# Antibody substitutions at the surface of CutA

The target is the bacterial divalent-cation tolerance protein CutA.

Target sequence: MTHSTERVALTTTTTAAEADAIADALVDRQLAACVQIVGPITSVYRWGGAVERSEERLLLIKTTAAAYPKVEAAIRELHSYDCPEIVALPIDAGSADYLAWLREQVRGA

Starting antibody Fv, with heavy (H:) and light (L:) chains each numbered sequentially: VH: QVQLVQSGAEVKKPGASVKVSCETSGYTFTNHSISWVRQAPGHGLEWMGWIFADDGTTNYAQKLQGRVTMTTDTSTSTAYMELRSLRSDDTAVYYCARLADGGNRLAYWGQGTLVTVSS VL: DIQMTQSPSSVSASVGDRVTITCRASQGISHRLAWFQHKPGKAPKLLIYAASNLQSGVPSRFSGSGSGTDFTLTISSLQPEDFATYYCQQKYLGTRTFGQGTRLEIK

In silico complex, binder last:
């Protein structure tokens, strides 16, 4: 097995209110065990042919591979951006008690 | 090949209820939400709300809170919108819509359902 | 709440004309704006997303520009099938707000 069942999903938002709304929804709906909000951050990216710089909030979303499609769908409905950044990374290793807790908080596949 | 096919036109009296269906195909129904939008004659488009097919979570426009209920049936991949206590200004074409893949833009639309409320 | 105000409310134009339609947000929304075309008896059609990105299958005579509070939809050479009502739309915290619409009529 080269892939874990646990994921860290990432997204960014323009405002703290948006970050809070996404985090609350994901935890309340048991799509994520935990959401950490980091920021403000500076994001640098290309959009419409130009390099842009903006202040954002970064969300670190602890979830499972099975829940990830639902996490993405929830973020798309709540996120203001037409093409929001939503990616997920596998958790290659973690403390056993934490990973067990993570899986228990996320509603099943 | 994403398709949204709605139920047919309805004529209702004030005070009645209407339930419009939106049968979906060409994608995994439970991985997406369905939004509802209407347009009254002589008025612009009005967003009504959305429902997540998987868990039934809804978000309704404030104006319609208390009168609208959105539901889904995952066995038939069908979304429903019920509007109660109909008034003449609820006469409109009602649309279901789904977000584009990878984004939050409404790119897939049903054909529309005319609901006429008249005495 | 973010209010979306379109102008003009209607415009009369001839085939081949260049037409511009504007949308103003009551507060800054960066590039978070979509444009829709709506004809009677048809579903609304997405034209432009993220202020300037052309949706797949939409003719290149349509373009969008702007950011912040002021946005423009441009049709560079009006065709007969372009007579319709046009709406801008933005989304915040899971709710969507459309502008009141701009009717484009044949002159």
């Amino acid at each position: 097995m080269t892939h874990s069942t646990e994921r860290v999903a990432l997204t960014t938002t323009t405002t703290a209110a948006e970050a809070d709304a996404i985090a609350d929804a994901l935890v309340d709906r048991q799509l994520a065990a935990c959401v950490q909000i980091v920021g403000p951050i500076t994001s640098v990216y290309r959009w419409g042919g130009a390099v842009e710089r903006s202040e954002e909030r970064l969300l670190l979303i602890k979830t499972t591979a099975a829940a990830y499609p639902k996490v993405e769908a929830a973020i798309r409905e709540l996120h203001s951006y037409d093409c929001p950044e939503i990616v997920a990374l596998p958790i290659d290793a973690g403390s056993a008690d934490y990973l067990a807790w993570l899986r228990e908080q996320v509603r099943g596949a | 090949q994403v398709q949204l096919v709605q139920s047919g036109a309805e004529v209702k009296k004030p005070g009645a209820s209407v339930k419009v269906s939106c049968e979906t195909s060409g994608y995994t129904f439970t991985n997406h939400s369905i939004s509802w939008v209407r347009q009254a004659p002589g008025h612009g488009l009005e967003w009504m709300g959305w429902i997540f097919a998987d868990d039934g979570t809804t978000n309704y426009a404030q104006k319609l809170q208390g009168r609208v209920t959105m539901t889904t049936d995952t066995s038939t991949s069908t979304a429903y919108m019920e509007l109660r206590s109909l008034r003449s200004d609820d006469t409109a074409v009602y649309y279901c819509a789904r977000l584009a893949d990878g984004g939050n833009r409404l790119a897939y639309w049903g054909q529309g359902t005319l609901v006429t409320v008249s005495s | 709440d973010i209010q979306m105000t379109q102008s003009p409310s209607s415009v009369s134009a001839s085939v081949g004309d260049r037409v511009t339609i504007t949308c103003r947000a009551s507060q800054g929304i960066s590039h978070r704006l979509a444009w829709f075309q709506h004809k009677p008896g048809k579903a609304p059609k997405l034209l432009i997303y993220a202020a300037s990105n052309l949706q797949s299958g939409v003719p290149s005579r349509f373009s969008g520009s702007g950011s912040g509070t002021d946005f423009t939809l441009t049709i560079s050479s009006l065709q007969p099938e372009d007579f319709a009502t046009y709406y801008c739309q933005q989304k915040y915290l899971g709710t969507r707000t459309f502008g009141q619409g701009t009717r484009l009529e044949i002159k």

Every structure and every effect on binding described here comes from computation, not experiment.

## CDR-H2 and its neighbours

The first candidate substitutes F to W at position H:52, N to L at H:104 and K to H at L:91. H:F52 packs against CutA's R29 and A73 (unprefixed residues always belong to the target). H:N104 hydrogen-bonds to the backbone of H79, Y81 and D82, while L:K91 grazes H79 and S80. The candidate comes out far behind in the prediction, with no reliable pose. Leucine cannot make asparagine's side-chain hydrogen bonds, which is one possible cause. The starting design remains the baseline.

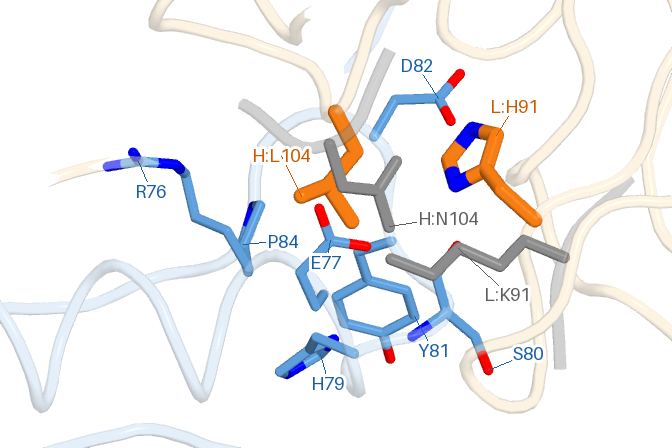
N to L at H:104 and K to H at L:91 near H79, Y81 and D82, overlaid on the baseline pose, with old side chains gray, new ones orange and target residues blue. Each close-up shows one of several predicted models, with close polar atoms joined by dashes; the text counts only contacts that most of the models share.

Next come W to Y at position H:50, which hydrogen-bonds to and packs against E77, and D to E at H:101, which has no consistent contact. The prediction puts this pair far behind, without a dependable pose. Both substitutions are chemically mild, and the contacts do not reveal the cause.

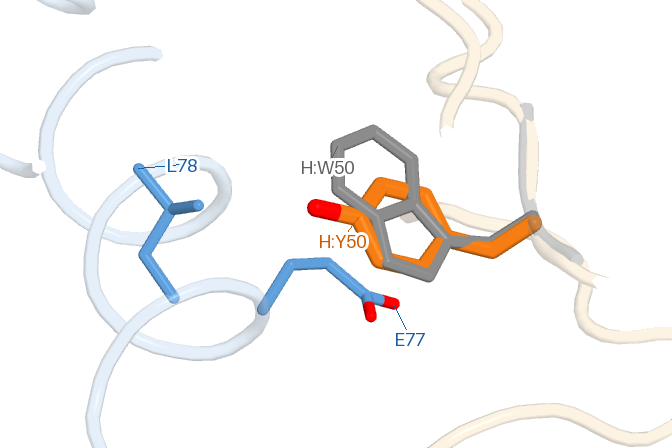
W to Y at H:50 near E77 and L78, overlaid on the baseline pose.

F to Y at position H:52 adds a hydroxyl to the ring lying against R29 and A73. It comes with A to G at H:100, which brushes R76. This candidate falls far behind in the prediction and finds no convincing placement. The hydroxyl may fit poorly, or glycine may loosen CDR-H3.

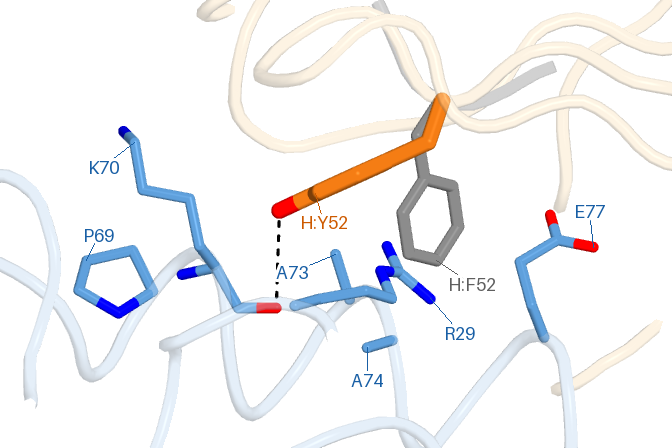
F to Y at H:52 near R29, A73 and A74.

The same F to Y at position H:52 is then paired with D to F at H:55, whose carboxylate forms salt bridges with R29 and R107. The predicted result is far behind, with the pose uncertain. Beyond any cost of the tyrosine, losing a negative charge between two arginines is probably unfavorable.

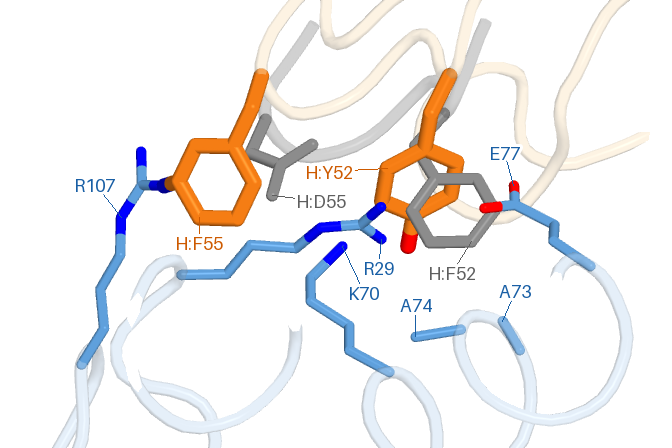
F to Y at H:52 and D to F at H:55 near R29, A73 and R107.

The neighbouring H:D54 packs against K70 and forms a salt bridge with R107. D to L at position H:54 accompanies L to F at L:33, which only skims D82. In the prediction they land far behind, lacking a reliable pose. Leucine cannot pair with this basic patch, though the bulkier H:L residue replacement at L:33 could also disturb its own loop.

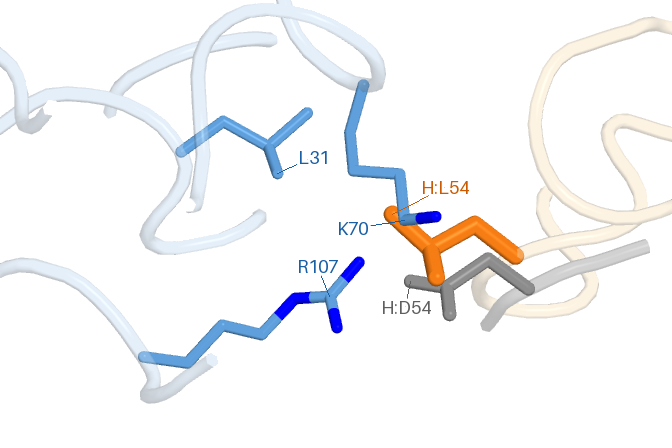
D to L at H:54 near K70 and R107, overlaid on the baseline pose.

## Around R29, R76 and W47

One candidate combines T to S at position H:57 with G to Y at H:103. The threonine hydrogen-bonds to and packs against R29, and the glycine's backbone hydrogen-bonds to R76. It comes out far behind in the prediction, with no trustworthy pose. Serine gives up a methyl group that may help packing, and tyrosine may crowd the loop.

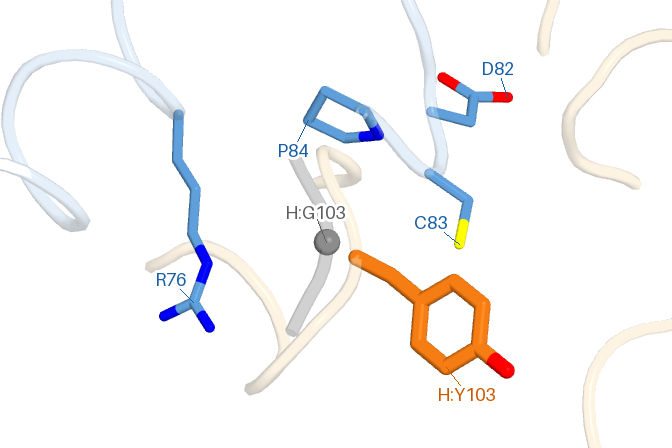
G to Y at H:103 near R76, D82 and P84.

T to S at position H:57 returns with F to I at H:52, changing two residues that touch R29. They are joined by R to W at H:105, which lies loosely by D82 and C83. The prediction leaves this trio far behind and its placement unresolved. Thinner packing around R29 may contribute, as may losing a positive charge near D82.

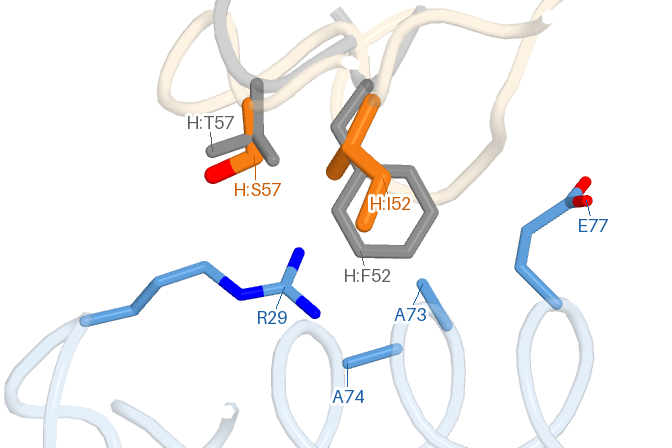
F to I at H:52 and T to S at H:57 near R29 and A73.

W to Y at position H:50, the E77 contact, now comes with H to N at H:32 and N to R at L:53, which lightly touch R76 and W47 respectively. This candidate comes out plainly ahead in the prediction and becomes the baseline. H:Y50 packs against E77 without the hydrogen bond, H:N32 stays peripheral, and L:R53 packs against W47. Packing of L:Y49 on C83 and L:A50 on D82 is lost. Arginine often lies well against aromatic rings, which may help, although no single substitution can be credited. Tyrosine at H:50 is evidently tolerated in this company.

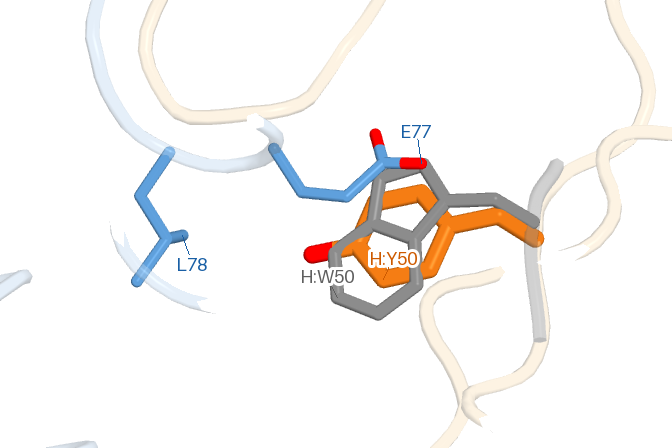
W to Y at H:50 beside E77 and L78.

The following substitutions are S to L at position H:35, G to Q at H:102 and H to D at L:31. The serine grazes E77, the glycine sits near E72, R76, D82 and P84, and the histidine packs against W47. They come out far behind in the prediction, with no credible pose. The larger side chains may lack room, and aspartate is probably a poor partner for tryptophan.

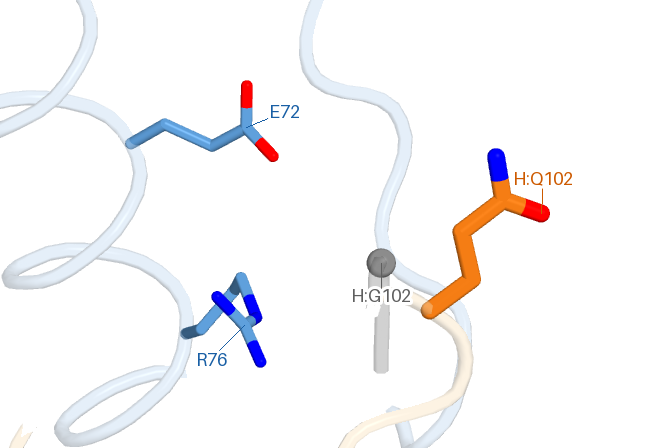
G to Q at H:102 near E72 and R76, overlaid on the baseline pose.

## The A73 helix and the D82 loop

In this baseline H:F52 packs against R29, A73, A74 and E77, while H:R105 holds D82 through packing, a salt bridge and a backbone hydrogen bond. F to L at position H:52 with R to Y at H:105 drops far behind in the prediction. The leucine retains only R29 and A74, and the tyrosine hardly reaches D82. Reduced helix coverage and the missing charge pair are both plausible causes.

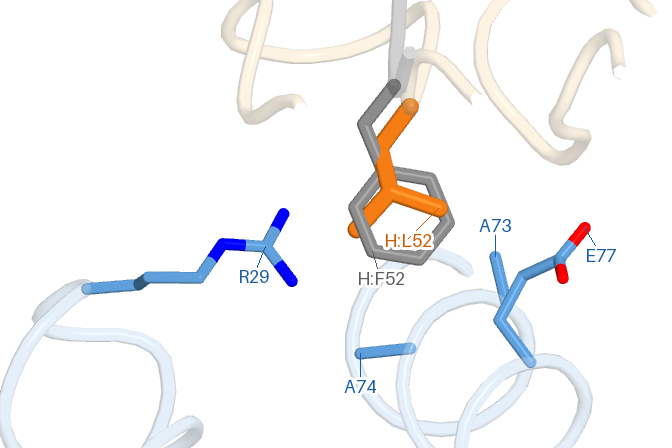
F to L at H:52 near R29, A73, A74 and E77.

Another candidate makes G to L at position H:103, R to L at L:53 and G to P at L:94. The old residues respectively hydrogen-bond to R76 through the backbone, pack against W47, and brush E77 and L78. The prediction places it far behind, with no settled pose. Glycine allows backbone shapes that other residues resist, so either loop may be strained.

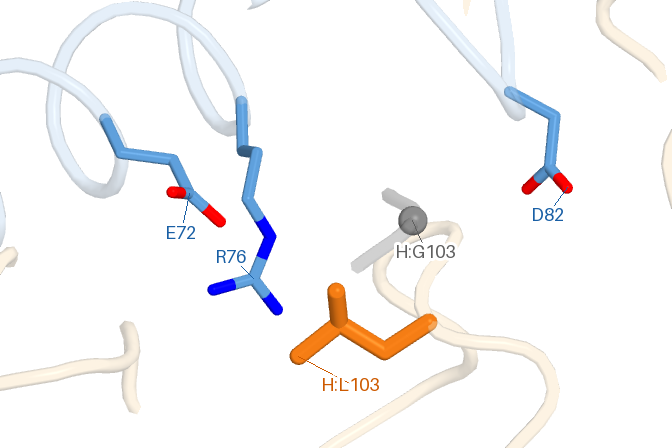
G to L at H:103 near E72, R76 and D82, overlaid on the baseline pose.

F to G at position H:52 removes the ring covering A73 and A74, and R to N at H:105 removes the charge facing D82. Together they finish far behind in the prediction. The glycine makes no lasting contact and the asparagine only grazes D82. L:A50 regains its packing on D82, apparently too little to compensate.

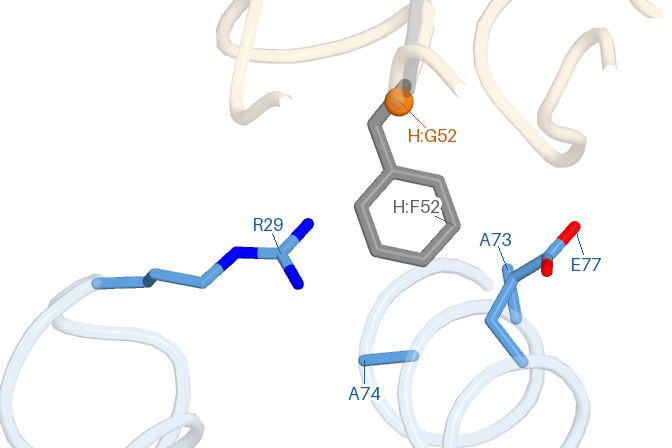
F to G at H:52 near R29, A73, A74 and E77.

## Side chains facing R29, R76 and D82

T to V at position H:57 replaces the hydroxyl that hydrogen-bonds to R29. It comes with A to S at H:100, whose backbone now hydrogen-bonds to R76. The pair comes out clearly ahead in the prediction and is carried forward. Valine still packs against R29, serine keeps the backbone bond, and L:L93 gains packing on A17. Since both serine candidates at H:57 trailed, a branched shape may matter more there than a hydroxyl, although neither substitution is tested alone.

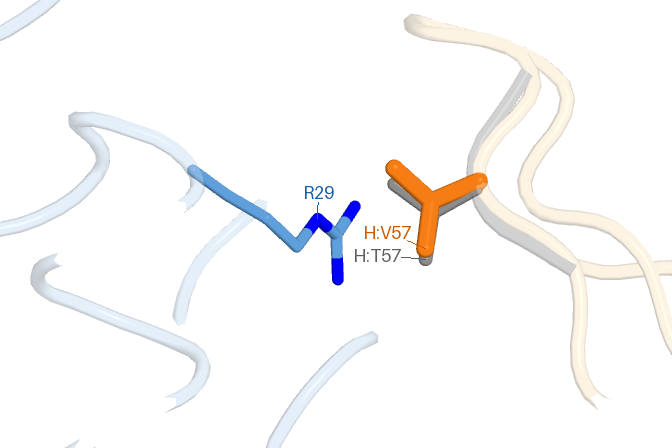
T to V at H:57 beside R29.

In the light chain, Y to L at position L:49 changes a framework residue packed against D82, and R to D at L:96 reverses a charge just touching E77. The prediction puts this candidate plainly ahead, making it the baseline. Leucine keeps the D82 contact, while aspartate has no stable contact. H:R105 gains a salt bridge to D82, L:A50 packs against D82, and L:R32 hydrogen-bonds to T14. Hydrogen bonds are lost from L:K91 to the R76 and E77 backbone and from L:Y92 to T15. The smaller leucine may let neighbours settle around D82, but the contacts do not explain the aspartate's role.

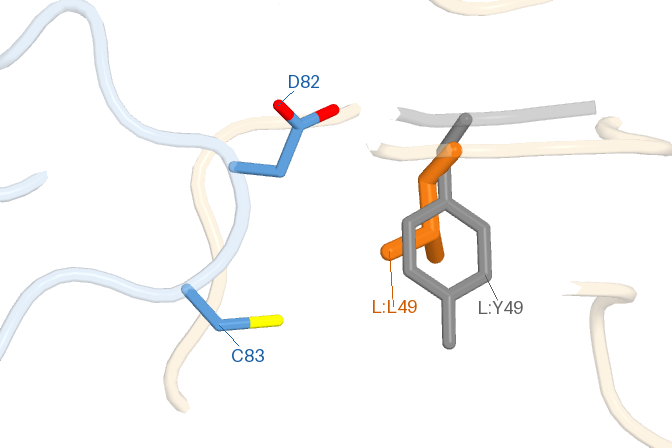
Y to L at L:49 beside D82 and C83.

Next are L to M at position H:99, S to F at H:100 and L to M at L:49. The old residues respectively pack against R76 and E77, hydrogen-bond to R76 through the backbone, and pack against D82. This candidate ends far behind in the prediction. The antibody adopts a different pose, in which none of the new residues holds a contact. Phenylalanine may be too large for a position that accommodates alanine and serine.

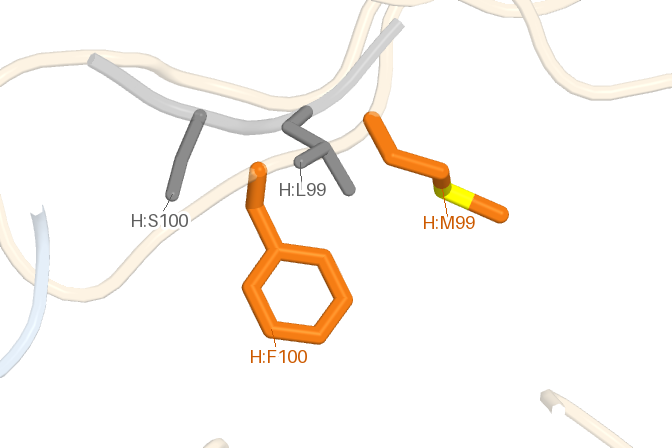
L to M at H:99 and S to F at H:100, with the old binder overlaid on the new pose and no target residue close enough to draw.

F to P at position H:52 and L to Y at H:99 change the residues packed against R29, A73, A74, R76 and E77. Far behind is where the prediction places them. Proline retains only R29, and tyrosine only E77. New polar contacts form with E77 and R29, but H:N31 loses P69 and K70, and H:N104 loses its backbone bond to D82. Poorer packing may shift the surrounding loops.

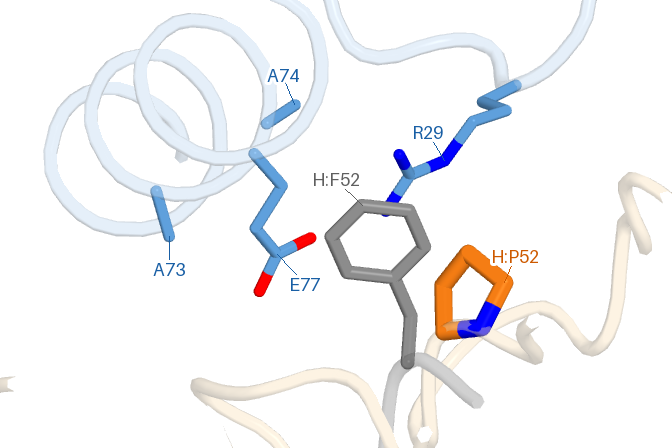
F to P at H:52 near R29, A73, A74 and E77.

## The interface as a whole

The best design carries H:N32, H:Y50, H:V57, H:S100, L:L49, L:R53 and L:D96. It comes out far ahead of the start in the prediction, with a confidently modelled interface.

Final sequence: VH: QVQLVQSGAEVKKPGASVKVSCETSGYTFTNNSISWVRQAPGHGLEWMGYIFADDGVTNYAQKLQGRVTMTTDTSTSTAYMELRSLRSDDTAVYYCARLSDGGNRLAYWGQGTLVTVSS VL: DIQMTQSPSSVSASVGDRVTITCRASQGISHRLAWFQHKPGKAPKLLILAASRLQSGVPSRFSGSGSGTDFTLTISSLQPEDFATYYCQQKYLGTDTFGQGTRLEIK

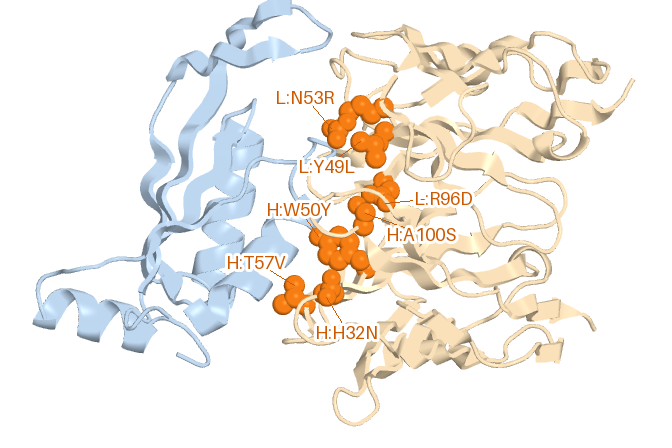
The final complex, with CutA pale blue, the antibody pale orange and side chains that differ from the start as orange spheres.

Because substitutions always come in groups, these preferences are inferences. The predictions favor phenylalanine at H:52 over A73 and A74, aspartates at H:54 and H:55 facing the basic K70, R29 and R107, and a branched side chain at H:57. Around R76 and E77 they favor leucine at H:99, a small residue at H:100 and glycine at H:103, with H:S33, H:Y50 and L:K91 engaging E77. The loop from H79 to D82 suits asparagine at H:104 for backbone hydrogen bonds and arginine at H:105 for charge pairing, supported by L:R32, L:L49 and L:A50. L:H31 packs against W47.

The predictions argue against replacing H:F52, removing the charges that pair with the target, or putting bulky side chains at the small residues of CDR-H3.